# Reading a minibinder interface on a Haliotis fatty acid-binding protein

An arginine interrupts a run of greasy side chains on one helix of the target, an adipocyte-like fatty acid-binding protein from Haliotis. With phenylalanine, leucine and methionine nearby, it presents a binder with positive charge and nonpolar surface side by side.

Target sequence: MAESQSNADIIKEIRTKFVGKWKMVESNNFEAFLKEMDAPFLARKMVSTMKPDCEISIIDDQVRIYMSAMVKSQEFLFRFGETFDQDMPHGKAKLHPTFVDGKIVFDVDPVDSKHKKHKMIREIKDGKLILTLEAGNTVATRIFERA

Starting minibinder, 83 residues: MSPELRARLESLEAEAIEVARRGGPSQREELFYIFRELDRLFDENADDPAVLEFARQFLADNPDRFHRPIALSLKYKLKSAKP

A model of the two together, with the target as the first chain:
């Protein structure tokens, strides 16, 4: 009923609003986020200059988010509500994907408890894809336009 | 930056270039130690514009040789794994 969207409603919203190719046009506070995540100095400087493309698609009943840049790529393939294992740049993690208020939300829980949790939030706002990264008190945004 | 720090940074850069050029089975481990020391010096002196410029130039001068090794060998946990 009205308490939450059905999976079919969610997939329809993803197909309508998120699916497609996206090109990064702006990045804010990303180096500070990497520092909060304990990334080494050289890694922070190298990664902060990258402008990855993002492709969002649906494969069968799963959502695919593919981030690609010069020497690195990252693929997320998932069903909402189902925790999945992922190799993240800073190590293995468990990701829990939810769809809340029109936003794709990843809660990221590193397998090694010495590493910090973070949250990745994707939303469509004014026709742009906004990726918000939250760790501790640090918030970064990366903004994409349809390619 | 001080002449001593500049000499140290230049020496580490030259060593990294030589290790990368030479290759071999220990290349990854040798680069790990060099990059760990460079990273420490950059972090300790990150408020010095000349050090930031050195780091920027280091990455610009060595893009294909070091970017992939940096991504593969300078993970958070590798930074602390060996002295």

Every structure here is modeled, and every verdict on binding is a prediction drawn from the modeled interface rather than a measurement.

In the starting design, binder helix 2 sets Asp39 against target Pro40 and Phe41, Phe42 against target Phe41 and Leu42, and Asp43 opposite target Arg44. From helix 3, Leu52 and Ala55 meet target Phe41, while Phe58 and Leu59 meet target Leu42. Binder His67, in a loop, and Ile70, in helix 4, reach target Met46.

Mutations always refer to the binder. Each variant is built from and compared with the current lead, the best design up to that point.

## Helix 2 and the target's arginine

Asp43Asn: predicted binding deteriorates sharply versus the current lead. The aspartate forms a salt bridge with target Arg44, and with asparagine there the binder has no reliable placement on the target. Asparagine is nearly the same size and can still hydrogen-bond, but it is neutral, so the lost charge is the likely cause. Asp43 stays.

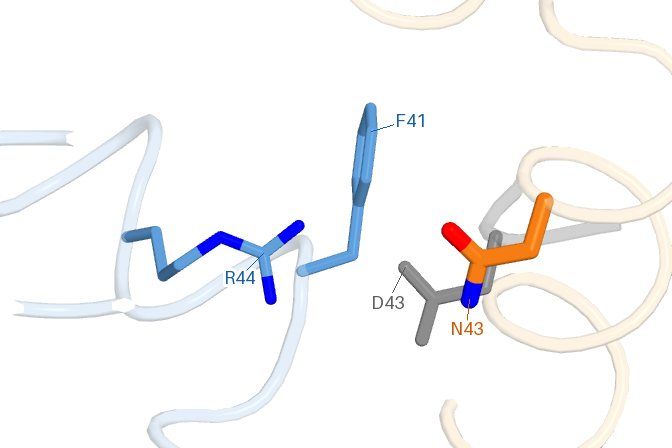
Asp43Asn overlaid on the earlier pose near target Phe41 and Arg44, with the old side chain gray, the new one orange and target residues blue. Dashes in these pictures mark polar contacts in a single prediction; only those that persist from model to model count as bonds in the text.

Binding after Phe35Met is predicted to be about the same. This helix 2 position only grazes target Leu42, whether it carries the rigid ring or the flexible methionine. Such a marginal contact seems to accept either nonpolar shape, and the current lead is unchanged.

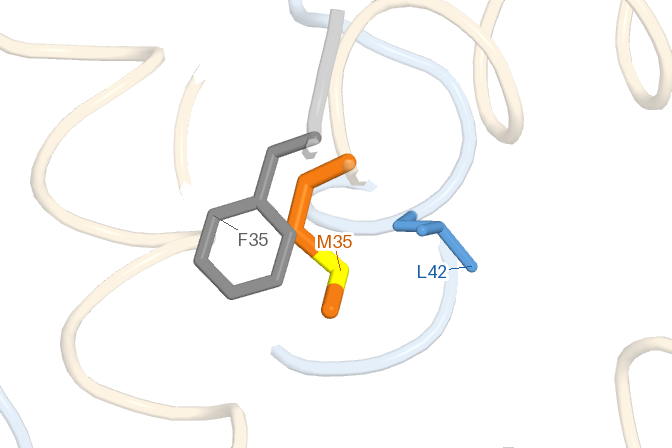
Phe35Met beside target Leu42.

The variant combining Asp43Ser and Lys75Arg behaves in the model as a severely compromised binder. Serine cannot supply the salt bridge to target Arg44, while binder Lys75, on helix 4, has no consistent contact to lose. No dependable complex emerges, and the pair is dropped. Position 43 is the natural suspect, since arginine preserves lysine's charge, but this variant alone cannot assign blame.

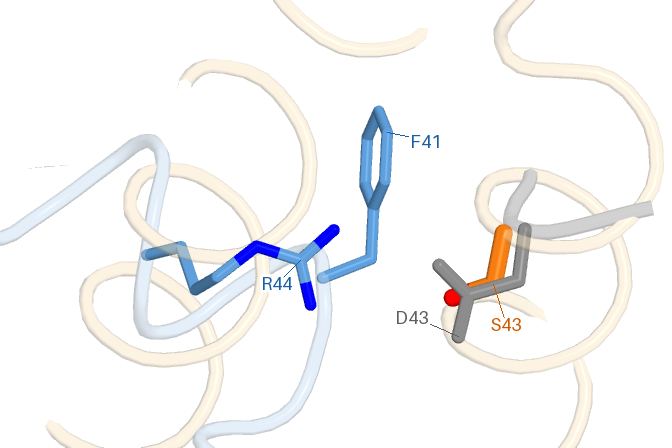
Asp43Ser from the double mutant, overlaid on the earlier pose near target Phe41 and Arg44.

The Asp43Gly variant looks, by prediction, like a far worse binder than the current lead. Glycine leaves no side chain to pair with target Arg44, and the binder's position becomes uncertain. Its flexibility may also loosen helix 2, although the asparagine result suggests that removing the charge is damaging enough.

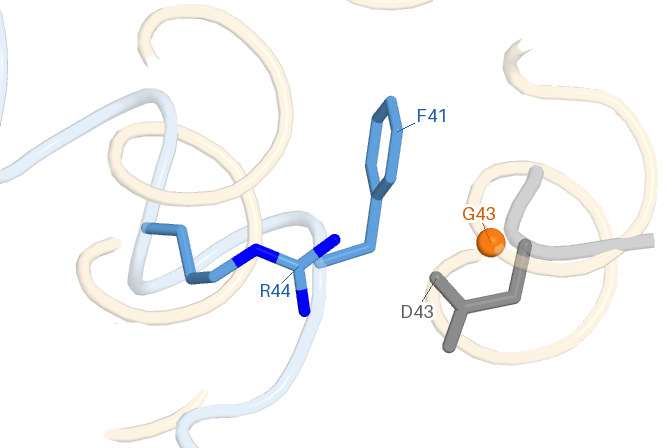
Asp43Gly on the earlier pose, with target Phe41 and Arg44.

## Helix 4, its neighboring loops and the charge pair

What Tyr76Val produces is much weaker predicted binding. The contacts do not explain this: the helix 4 tyrosine has no persistent partner on the target, yet the valine variant cannot be placed with confidence. Valine is smaller and branches close to the backbone, which suits helices poorly, so an effect on the binder's own structure is one possibility. Tyr76 is retained.

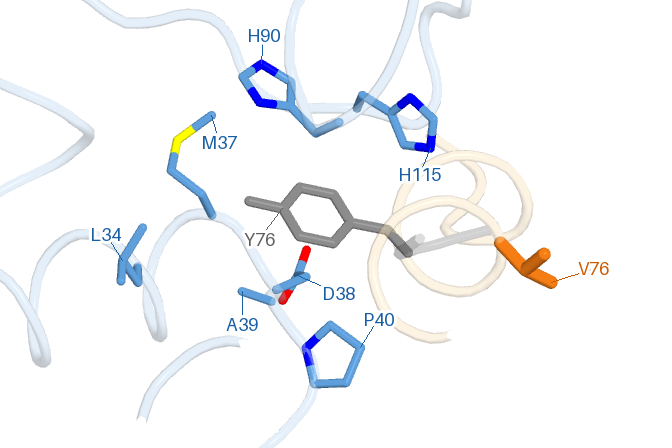
Tyr76Val on the earlier pose, with target residues including Met37, Asp38, Pro40 and His90.

His67Trp: computed binding deteriorates versus the current lead. The loop histidine rests against target Met46, whereas the tryptophan variant has no well-defined binding arrangement. Aromatic rings often pair well with methionine, but this larger one may not fit the space available to the loop. The histidine stays.

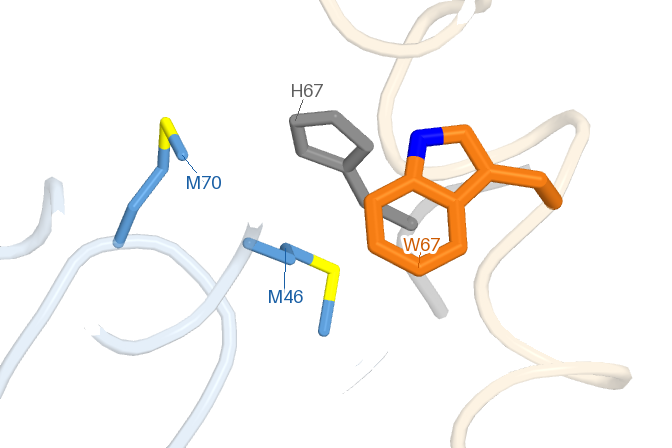
His67Trp on the earlier pose, near target Met46 and Met70.

Binding after Asp43Ser alone is expected to be far weaker. The salt bridge to target Arg44 is gone, and again no trustworthy complex appears. This clarifies the earlier double mutant, since serine is enough to cause a large loss without Lys75Arg. A short, neutral hydroxyl is apparently no substitute for a carboxylate.

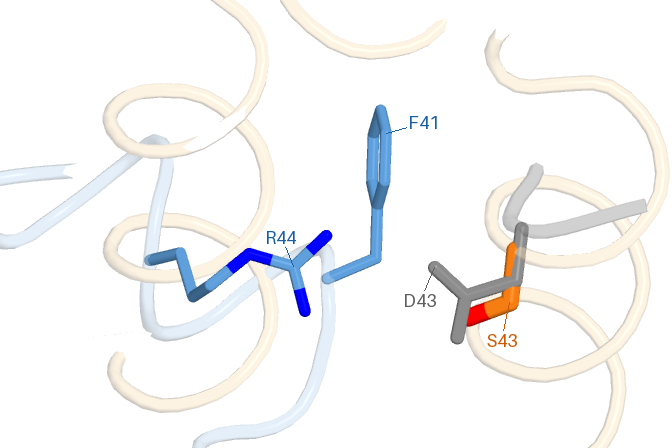
Asp43Ser alone on the earlier pose, with target Phe41 and Arg44.

The variant carrying Asp43Glu and Tyr76Phe behaves as an improved binder in the model. Glutamate keeps the salt bridge to target Arg44 with a side chain one carbon longer. Phenylalanine keeps the ring at position 76, sheds the hydroxyl, and brushes target Pro89 and His90 as the binder shifts. Either the longer reach or the less polar ring could help, and their effects cannot be separated. Both mutations pass into the current lead.

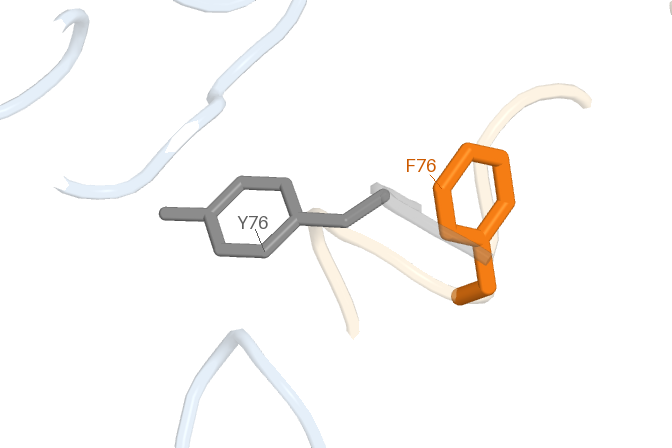
Tyr76Phe, with the old binder laid onto the new pose and no target residue close enough to draw.

The Ser80Glu variant looks like neither a better nor a worse predicted binder than the current lead. In the loop after helix 4, neither serine nor glutamate holds a lasting contact with the target. The binder moves and its Leu78 meets target His90, with no evident net benefit. The added charge finds no partner, and the mutation is not kept.

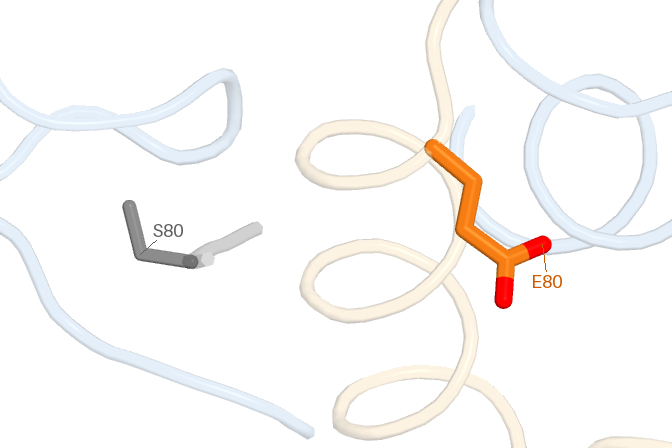
Ser80Glu in the new pose, with no target residue near enough to show.

## The nonpolar face and its edges

What Phe58Met produces is essentially unaltered binding in the model. Both side chains lean from helix 3 onto target Leu42, although the binder's placement changes and its Leu78 again reaches target His90. Position 58 seems to need nonpolar bulk more than an aromatic ring as such. The current lead keeps phenylalanine.

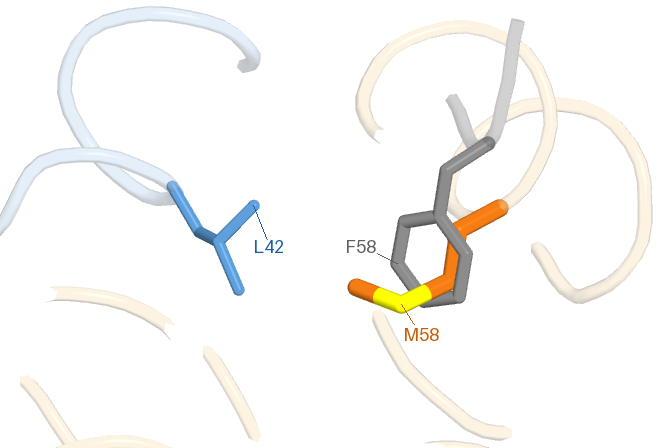
Phe58Met against target Leu42.

Leu78Val: predicted binding holds roughly steady versus the current lead. In that design the helix 4 leucine has no stable target contact, while valine settles against target His115 in a shifted complex. A new contact evidently need not improve the interface as a whole, and Leu78 remains.

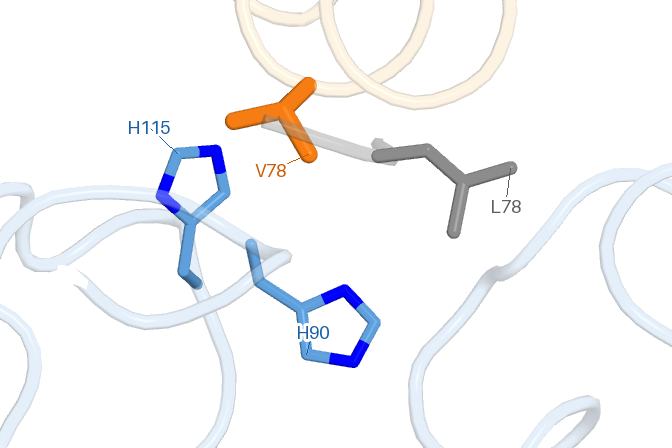
Leu78Val in the new pose, near target His90 and His115.

Binding after Phe42Asp is computed to be far weaker. The binder's helix 2 phenylalanine nestles against target Phe41 and Leu42, and the aspartate variant finds no convincing placement. The likely penalty is twofold: a broad nonpolar surface disappears, and a charge that prefers water faces greasy neighbors. An acid suits binder position 43, yet the position next door faces different chemistry and keeps its ring.

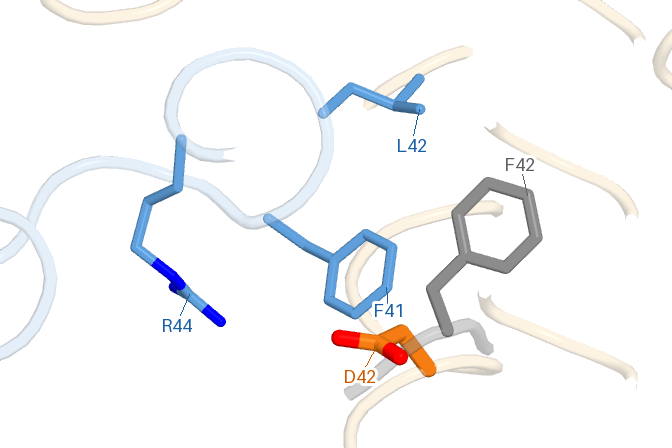
Phe42Asp on the earlier pose, with target Phe41, Leu42 and Arg44.

Variant Pro63Phe behaves as a greatly improved binder in the prediction. The helix 3 proline makes no regular contact, whereas phenylalanine lies against target Met46 and Met50. Flexible, sulfur-containing methionines mold well around a ring, so the gain plausibly comes from extending the nonpolar interface, though replacing proline may also relax the backbone. The binder shifts, bringing its Lys75 close to the like charge of target Lys72. Phe63 joins the current lead.

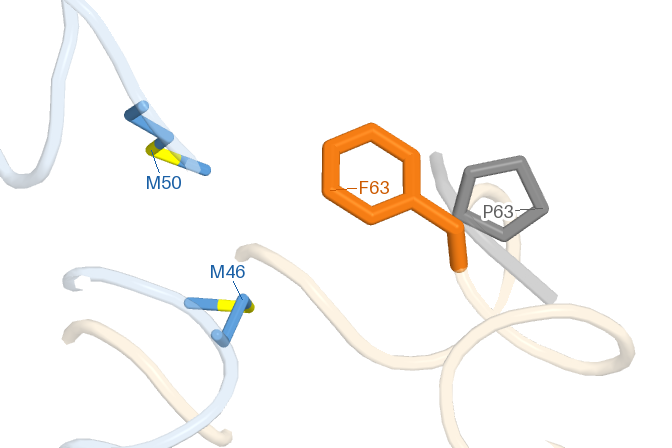
Pro63Phe with target Met46 and Met50.

## The backbone at the start of the target helix

The variant with Asp39Tyr and Lys77Tyr looks like a much worse binder than the current lead in the model. Binder Asp39 sits against target Pro40 and Phe41 and hydrogen-bonds to the backbone of target Leu42, while binder Lys77, on helix 4, now touches target His115. With both tyrosines, the complex is no longer reliably defined. A bulky ring probably cannot reproduce the aspartate's backbone contact, but either mutation could contribute, and neither is kept.

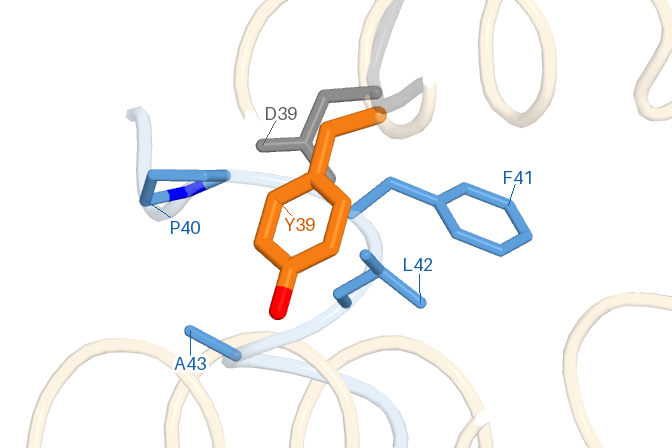
Asp39Tyr on the earlier pose, with target Pro40, Phe41, Leu42 and Ala43.

What Asp39Glu produces is far weaker predicted binding. The charge is unchanged, yet the close fit against target Pro40, Phe41 and Leu42 gives way to an uncertain placement. Backbone NH groups at the start of a helix lack partners within that helix, and a short aspartate is well shaped to cap them. Glutamate probably overshoots. The same swap that is accommodated opposite a flexible arginine seems ill suited to a rigid backbone, and Asp39 stays.

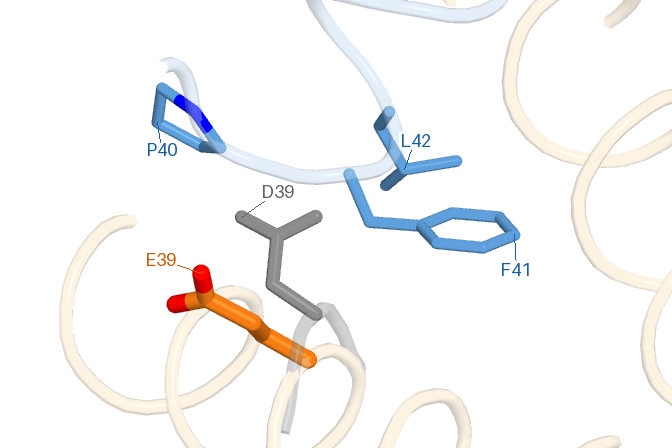
Asp39Glu on the earlier pose, beside target Pro40, Phe41 and Leu42.

## Around the target helix

Lys75Phe: predicted binding improves over the current lead. The helix 4 lysine forms a salt bridge with target Asp87 and touches target Pro89, but it also lies near the positive target Lys72. Phenylalanine instead presses against target Leu42, Ala43 and Met46, and the binder repositions.

Binder Leu72 gains contact with target Met46 and Lys72, and binder Phe76 with target Ala43. In exchange, binder Leu38 and Ile70 leave target Leu42, and binder Glu43 loses a salt bridge to target Lys35. Better nonpolar packing and relief from repulsion presumably outweigh these losses. Phe75 is carried forward.

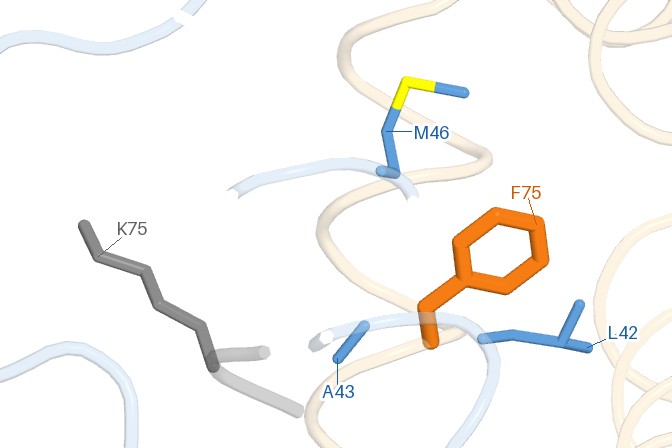
Lys75Phe in the new pose, with target Leu42, Ala43 and Met46.

Binding after Phe58Arg is predicted to be much weaker. The helix 3 ring covers target Leu42, and with arginine the binder has no credible resting place. Since methionine is tolerated here in an earlier design, losing the ring is unlikely to be the whole problem. More probably, a large charged group is costly against leucine. Phe58 is retained.

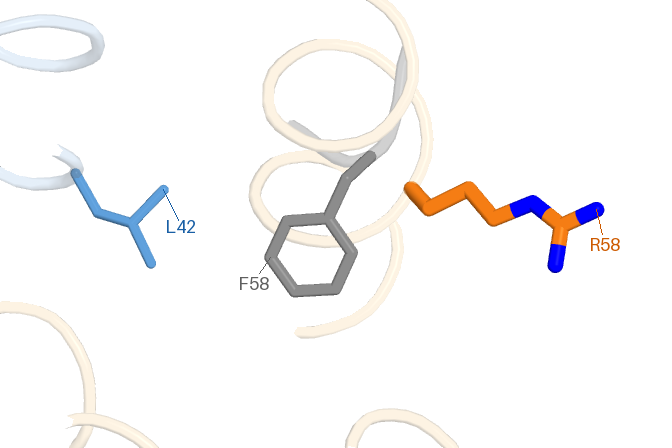
Phe58Arg on the earlier pose, next to target Leu42.

Variant Glu43Trp behaves as a badly compromised binder in the model. Tryptophan does find contacts, spreading from helix 2 over target Pro40, Phe41 and Arg44, but it cannot form glutamate's salt bridge with that arginine. Extra packing apparently does not repay the lost charge pair, in keeping with the other neutral replacements here. Glu43 stays.

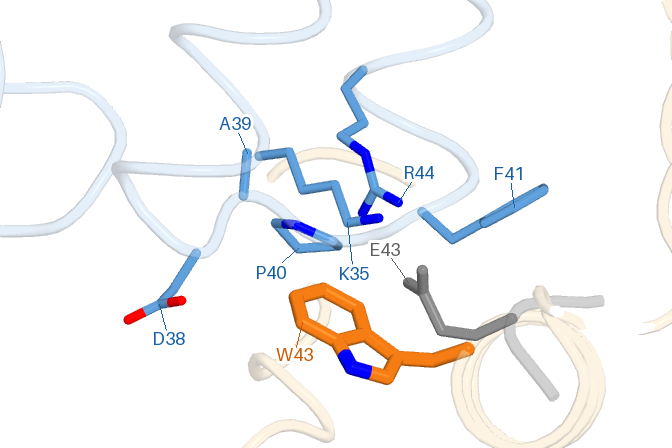
Glu43Trp among target residues including Pro40, Phe41 and Arg44.

The variant pairing Glu43Gln with Phe75Ile looks like a worse predicted binder than the current lead. Glutamine hydrogen-bonds to target Arg44 in place of the salt bridge, and isoleucine keeps target Ala43 and Met46 but no longer reaches target Leu42. Binder Leu72 also parts from target Lys72, and binder Lys79 loses its hydrogen bond to the backbone of target Asp38. Both mutations plausibly cost something, but their shares are unknown, and neither is adopted.

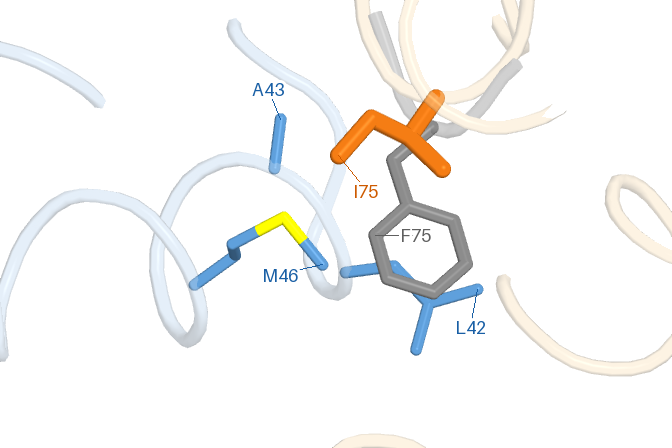
Phe75Ile with target Leu42, Ala43 and Met46.

## The whole interface

The best design overall carries Asp43Glu, Pro63Phe, Lys75Phe and Tyr76Phe. It is predicted to bind far better than the starting design, and its interface is modeled with confidence.

Final sequence: MSPELRARLESLEAEAIEVARRGGPSQREELFYIFRELDRLFEENADDPAVLEFARQFLADNFDRFHRPIALSLFFKLKSAKP

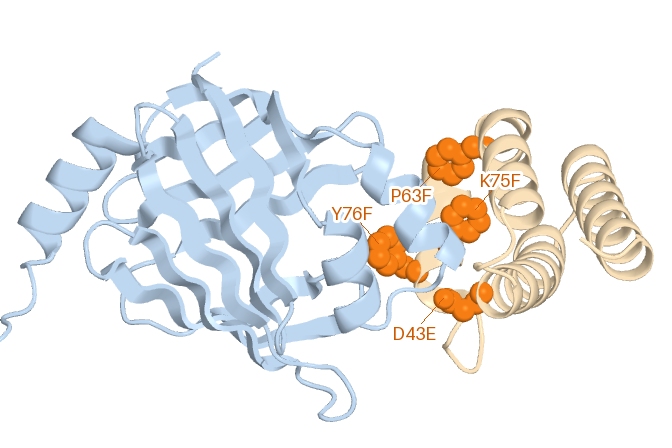
The final complex, with the target pale blue, the binder pale orange and the side chains that differ from the start as orange spheres.

The predictions favor a binder that wraps the target helix in nonpolar side chains. Binder Phe42, Leu52, Ala55, Phe58 and Leu59 cover the patch formed by target Phe41 and Leu42, with methionine an apparently acceptable alternative at position 58. Phenylalanines at binder positions 63 and 75 extend that cover over target Met46. Along helix 4, Leu72 meets target Met46 and Met50, Phe76 meets target Ala43, Val47 and Pro89, and Leu78 meets target Pro40 and Leu42.

The predictions also favor acidic anchors with distinct jobs. Binder position 39 calls for a short aspartate to meet the backbone of target Phe41 and Leu42. Position 43 calls for a negative charge opposite target Arg44, supplied by glutamate in the best design.

The models argue against neutralizing binder position 43, lengthening the acid at 39, placing charge at 42 or 58, putting tryptophan at 67, or trading the ring at 76 for valine. They favor keeping both acids matched to their partners while adding aromatic surface that reaches the target's exposed leucine and methionines.